# A nanobody against an Actinomycetota ribose/galactose isomerase

Target sequence: MTAGNFKVIFGADDTNECVAAVREYLRANYETTVVDPTSWPELSEMVARGVAAGEYRFGVLMCWTGTGTAMAANKVPGVRAAQAWEPWIATNARLWNDANVLTMSLKRTAPEVALDCLRAFLAVADPDPEELSQIEKVRGR

Starting nanobody, numbered sequentially like the target: QVQLVETGGGLVQPGGSLRLSCTASGFTFERNVMTWYRQAPGKQRELVAVIIGRSGQANYTDSVRGRFTISRDNTKNMVYLQMNSLKPEDTAVYYCNVAREDSWGQGTQVTVSS

Predicted complex (target, then binder):
Amino acid sequence: MTAGNFKVIFGADDTNECVAAVREYLRANYETTVVDPTSWPELSEMVARGVAAGEYRFGVLMCWTGTGTAMAANKVPGVRAAQAWEPWIATNARLWNDANVLTMSLKRTAPEVALDCLRAFLAVADPDPEELSQIEKVRGR
Amino acid sequence: QVQLVETGGGLVQPGGSLRLSCTASGFTFERNVMTWYRQAPGKQRELVAVIIGRSGQANYTDSVRGRFTISRDNTKNMVYLQMNSLKPEDTAVYYCNVAREDSWGQGTQVTVSS
Repeated sequence: MTAGNFKVIFGADDTNECVAAVREYLRANYETTVVDPTSWPELSEMVARGVAAGEYRFGVLMCWTGTGTAMAANKVPGVRAAQAWEPWIATNARLWNDANVLTMSLKRTAPEVALDCLRAFLAVADPDPEELSQIEKVRGR
Repeated sequence: QVQLVETGGGLVQPGGSLRLSCTASGFTFERNVMTWYRQAPGKQRELVAVIIGRSGQANYTDSVRGRFTISRDNTKNMVYLQMNSLKPEDTAVYYCNVAREDSWGQGTQVTVSS
């Protein structure tokens, strides 16, 4: 489905062509909340809490490396944030880890690569059932 | 010893159809998620479709949803990709992948040209 029927929350701590491409893709294809610019720990927490509360199916975060937003989001119980820099990683973060927040580098990811990662992440509705026993060990944290 | 072999690629006109096949061996096929990726010249591999082993549930990237159908036959260790309403943008090498085994086939070329 090119237009999803779930809600997404997006935040980035800087802007460039990559951030703009991701933001505009999300706005065009999903009901999207864009978090107002603030520090990367604060925006990560806002995105993560929205996902953990069930208000948003997925969160998307971008910072310079993509690592800080993942670290911060993962401090929120119920969030499984995964950094991806290629579509294979994004796909399998969904399948193997039931990731519910995608993070990406806004400095080291070309706009087309970021969109490919995003599309791969959003295309996978459910995790692989063979992984559920491992995912459950992390899910309540 | 894990082997994936893609077949069924070819040259086709816009609006046409092709069916790709992937023969798998060397691992427990029915328990593994199978995935099709594609790579156009100058681009990275992008996701096309995913199929869950036990349930057979399928997922698709936005650009192919409604046109492509992934399926599997667990008795023959085969994964298929039925491609309908083909467009020039679908021109790529198509790869079958089983991520748990970190294994890819050699790919099959699909060319959509008038």

All structures and binding changes described here came from computer prediction rather than experiment.

## CDR2 and the target's Ala123–Ala125 stretch

The first variant was N59T. The nanobody's Asn59, in CDR2, lay against the target's Ala123 and Val124 and hydrogen-bonded to the backbone of Ala125. Predicted affinity hardly moved, and the starting sequence remained the working design. Thr59 touched Ala123 and bonded to its backbone instead, so one small polar side chain apparently stood in for another.

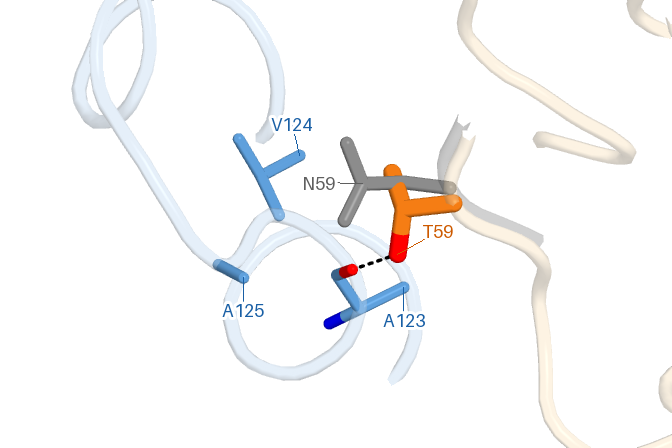
N59T beside the target's Ala123, Val124 and Ala125, with the old side chain gray, the new one orange and target residues blue. Dashes in these pictures mark polar contacts in a single prediction; the discussion ignores those that don't recur across predictions.

## CDR3 and the neighboring loops

A99K changed a CDR3 alanine that nestled against the target's Trp88 and Trp96. The modelled interaction got much weaker, and Ala99 stayed. No reliable complex emerged, but a long, charged lysine was probably hard to accommodate where a methyl group had met two aromatic rings.

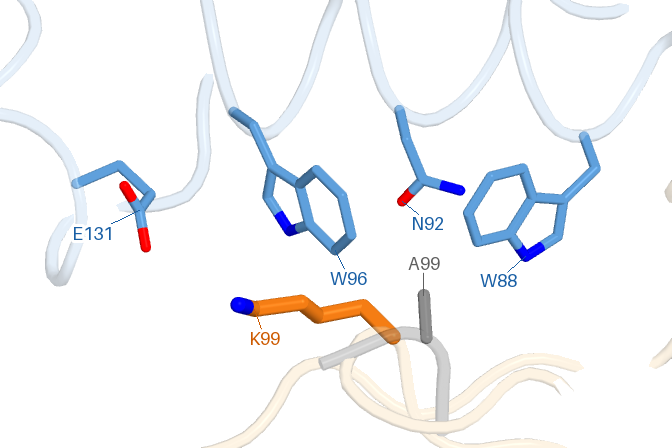
A99K superposed on the earlier pose, near the target's Trp88, Asn92, Trp96 and Glu131.

Next came Q57F+A99V+R100N. Besides Ala99, this replaced Gln57 in CDR2, hydrogen-bonded to the target's Asp126, and Arg100 in CDR3, salt-bridged to Glu131. The variant was predicted to bind far worse and was dropped. Its placement was uncertain, and the loss could have come from either polar contact, from crowding at position 99, or from several causes together.

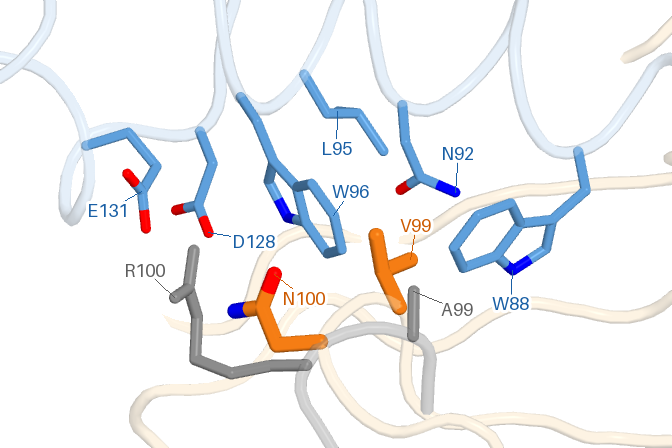
R100N and A99V overlaid on the earlier pose, with the target's Trp88, Trp96, Asp128 and Glu131.

R31E+I52L+A99T touched all three CDRs. Arg31 had formed a salt bridge with the target's Glu130, Ile52 had rested on Pro129, and Ala99 on the tryptophans. Predicted affinity fell sharply, so none was kept. The binding mode could not be settled. A glutamate facing Glu130 would be expected to repel it, although the other substitutions may have contributed.

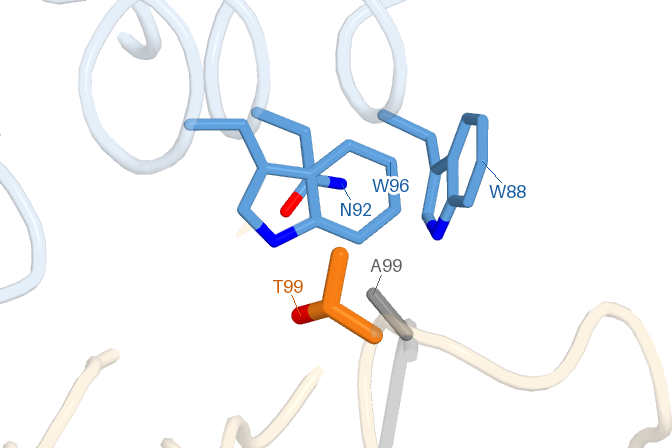
A99T placed on the earlier pose, beside the target's Trp88, Asn92 and Trp96.

## CDR2 and the target's Leu95

V50L lengthened a CDR2 side chain that contacted Leu95, on a target helix. It came out ahead in the prediction and became the working design. Leu50 had the same partner as valine, so the contacts alone did not explain the gain; its extra reach may have filled the hydrophobic space more snugly.

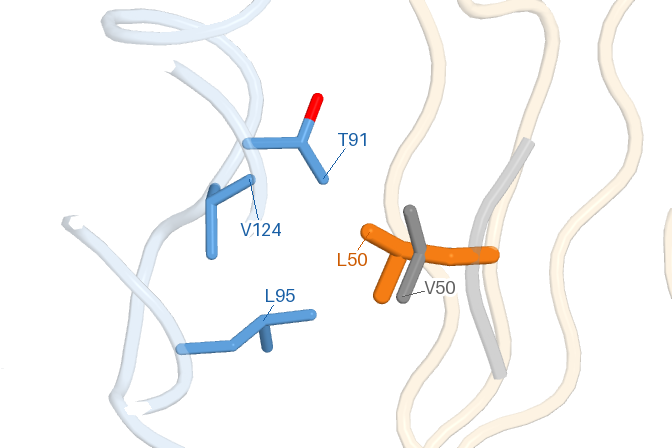
V50L among the target's Thr91, Leu95 and Val124.

L50I then exchanged that leucine, seated against Leu95, for its isomer. The variant was predicted to bind much worse, and leucine was retained. Ile50 touched the target's Val124 but no longer Leu95, and a hydrogen bond gained between framework Gln44 and the target's Asp116 did not compensate. With size unchanged, shape was the likely issue: both valine and leucine had reached Leu95, whereas isoleucine's longer arm apparently pointed elsewhere.

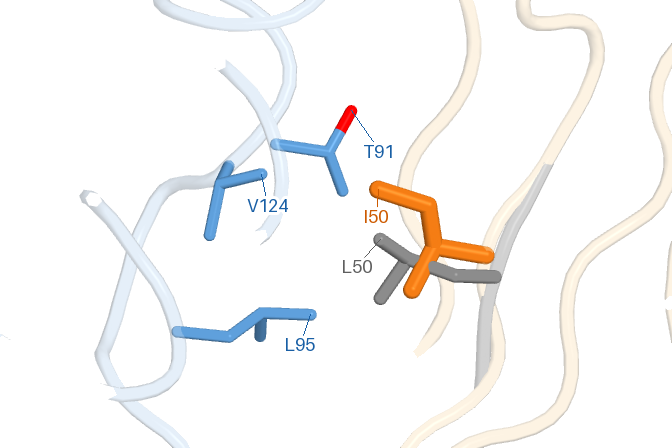
L50I with the target's Thr91, Leu95 and Val124.

L50W put an indole ring in place of the same leucine next to Leu95. This fell far behind in the prediction and was discarded. There was no dependable structure to inspect, but tryptophan was presumably too bulky for the space.

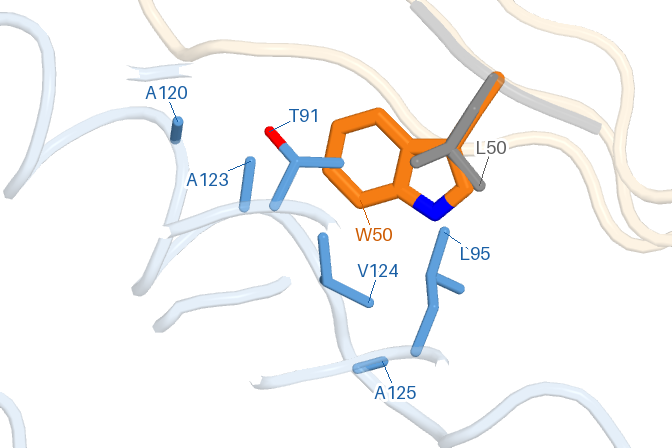
L50W superposed on the earlier pose, near the target's Thr91, Leu95, Ala120 and Val124.

## CDR3 at Glu131 and the tryptophans

R100Q removed the charge from the nanobody's Arg100, which in the working design formed salt bridges with the target's Asp128 and Glu131. Predicted affinity dropped steeply, so arginine stayed. The variant could not be positioned with any certainty. Glutamine can donate hydrogen bonds, but this acidic patch seemed to need arginine's charge, its reach, or both.

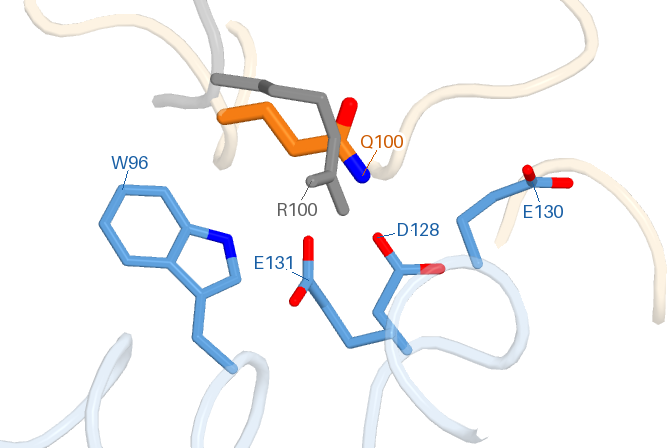
R100Q overlaid on the earlier pose, facing the target's Asp128, Glu130 and Glu131.

A99V, now on its own, added two methyl groups to the alanine beside the target's Trp88 and Trp96. The modelled interaction became far weaker, and the substitution was not kept. No trustworthy arrangement was found. Since valine is hydrophobic and uncharged, the likeliest problem was its branched shape in a tight spot.

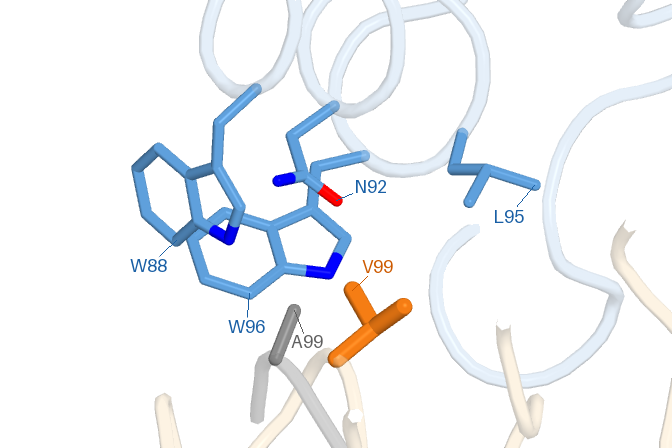
A99V next to the target's Trp88, Asn92, Leu95 and Trp96.

## CDR2 and CDR3 between Leu95 and the acidic loop

I52M replaced the CDR2 isoleucine that rested on the target's Pro129. Predicted affinity rose, making this the working design. Met52 left Pro129 for Leu95 and Asp128, its flexible, unbranched chain perhaps fitting better between helix and loop. In the framework, Glu46 gained contact with the target's Asp116, and Asp62 a hydrogen bond to Tyr30, suggesting a small resettling of the whole nanobody.

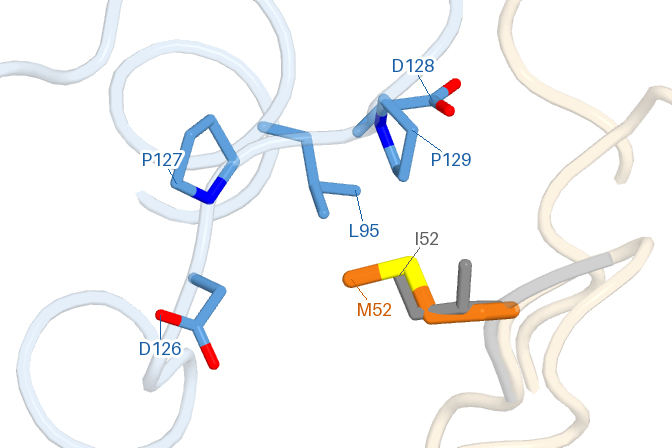
I52M between the target's Leu95 and the stretch from Asp126 to Pro129.

A99P returned to the alanine against the target's Trp88 and Trp96. The modelled interaction was about as strong as before, and the working design was unchanged. Pro99 contacted Leu95 and Trp96; its ring, tied back to the backbone, may have avoided the crowding suspected for valine.

Elsewhere, gains and losses seemed to cancel. Leu50 reached the target's Val124 and Asn59 regained its bond to the Ala125 backbone, while Met52 and Arg100 lost their contacts with Asp128, and Arg100 lay less closely against Glu131.

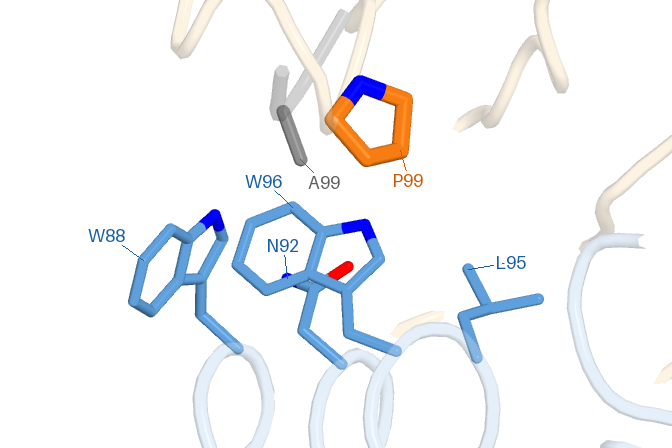
A99P beside the target's Trp88, Asn92, Leu95 and Trp96.

M52S shortened the methionine that spanned the target's Leu95 and Asp128. This variant was predicted to bind far worse, so Met52 remained. Its orientation on the target was unresolved, but a small, polar serine probably could not supply the nonpolar surface that isoleucine and methionine had offered.

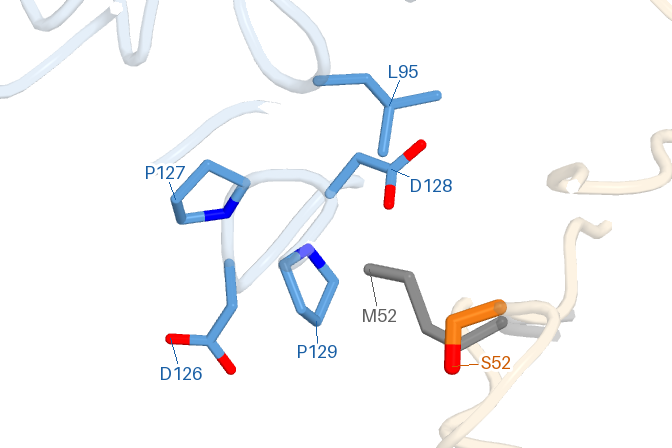
M52S placed on the earlier pose, with the target's Leu95, Asp126, Asp128 and Pro129.

## Across the CDR loops

Q57K+A99P+E101H altered the glutamine bonded to the target's Asp126, the alanine at the tryptophans, and a CDR3 glutamate with no consistent target partner. The modelled interaction got stronger, and all three entered the working design.

Lys57 formed a salt bridge with Asp126, which Met52 now touched too, while His101 made no lasting contact. Pro99 again met Leu95 and Trp96, with the same surrounding shifts as before. Because A99P alone had been neutral, the new salt bridge was a plausible source of the gain. Removing Glu101's negative charge near an acidic target could also have helped, and neither substitution was tested alone.

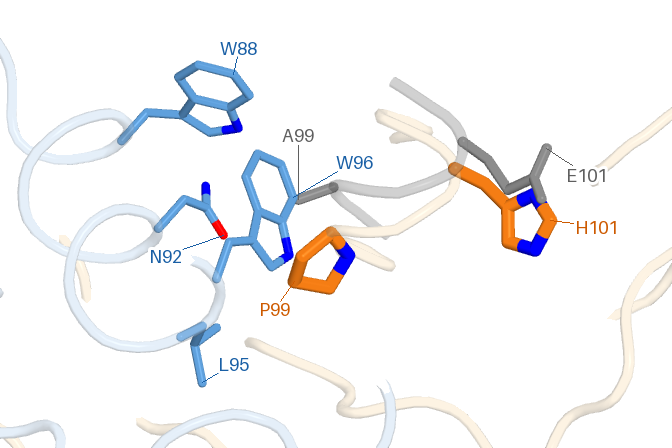
A99P and E101H, with the target's Trp88, Asn92, Leu95 and Trp96.

R31E+P99Y+D102M replaced the arginine paired with the target's Glu130, the proline against Leu95 and Trp96, and a CDR3 aspartate that only grazed Trp88. It came out far behind in the prediction and was set aside. With no credible complex to examine, charge reversal at 31 and a large ring at 99 were both suspects, and the effect of Met102 was unknown.

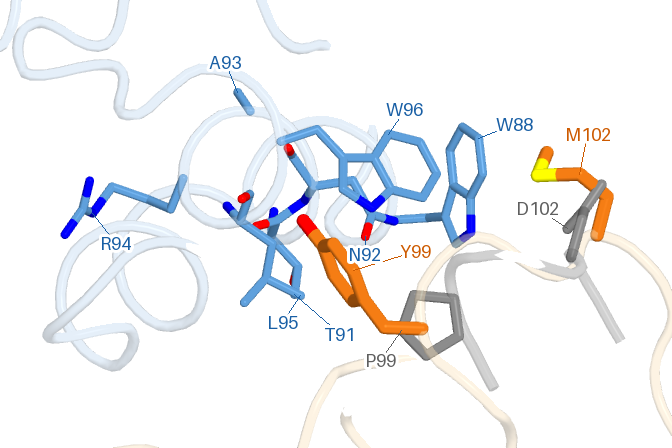
P99Y and D102M superposed on the earlier pose, near the target's Trp88, Asn92, Leu95 and Trp96.

In L50I+R54N+D102E, the outgoing leucine contacted the target's Leu95 and Val124, while Arg54 in CDR2 just brushed Glu130 and Asp102 brushed Trp88. Predicted affinity fell a long way, and the working design stood. Ile50 again touched Val124 without Leu95, Asn54 had no stable partner, and Glu102 settled against Trp88. Met52 also lost Asp126, and Asn59 its bond to Ala125. L50I had been very costly alone, so it could plausibly account for much of this.

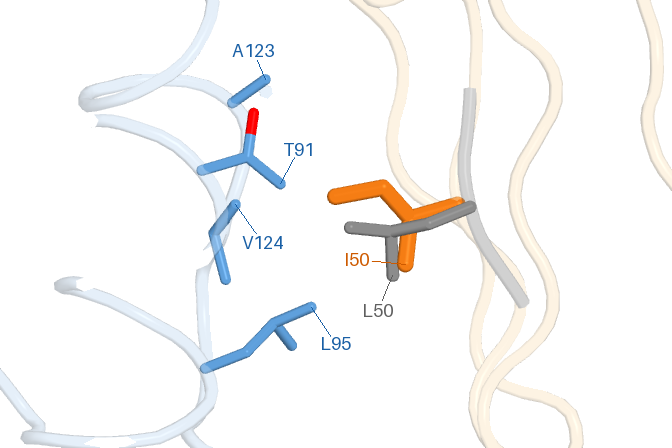
L50I among the target's Thr91, Leu95, Ala123 and Val124.

## The whole interface

The best design carried V50L+I52M+Q57K+A99P+E101H. It was predicted to bind far better than the starting nanobody, with a confidently modelled interface.

Final sequence: QVQLVETGGGLVQPGGSLRLSCTASGFTFERNVMTWYRQAPGKQRELVALIMGRSGKANYTDSVRGRFTISRDNTKNMVYLQMNSLKPEDTAVYYCNVPRHDSWGQGTQVTVSS

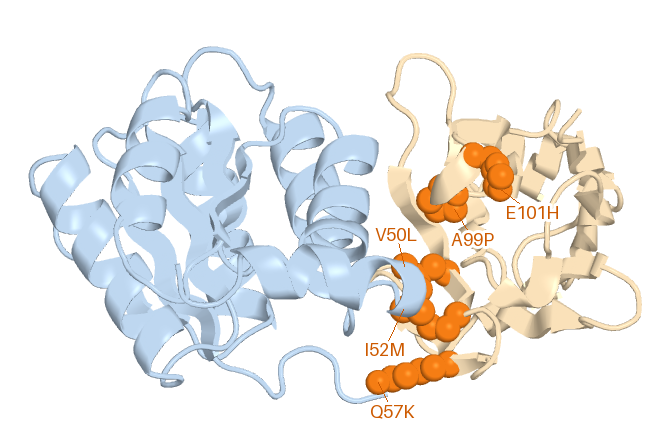
The final complex, with the target pale blue, the nanobody pale orange and the side chains that differ from the start as orange spheres.

The predictions favored a closely fitted hydrophobic center on the target's Trp88, Leu95, Trp96 and Val124. Nanobody position 50 did best with leucine, and poorly with isoleucine or tryptophan. Position 52 favored flexible methionine over isoleucine, and strongly over serine. Position 99 accepted alanine or proline, whereas lysine and valine were very costly; threonine and tyrosine appeared only in combinations that fared badly.

Around that center, the predictions favored positive side chains facing the target's acids: Arg31 at Glu130, Lys57 at Asp126 and Arg100 at Glu131. Only Arg100 was tested in isolation. Position 59 tolerated either asparagine or threonine for bonding to the target's backbone. The framework, never varied, also carried part of the modelled interface, with Tyr37 and Trp104 on the target's Trp88, Leu47 on Thr91 and Ala120, Lys43 paired with Glu112, and Asp62 bonded to Tyr25 and Tyr30.

On this evidence, the predictions favor keeping the positive charges opposite the acidic patch, and avoiding extra bulk or ill-placed branching at 50 and 99 and a small polar residue at 52.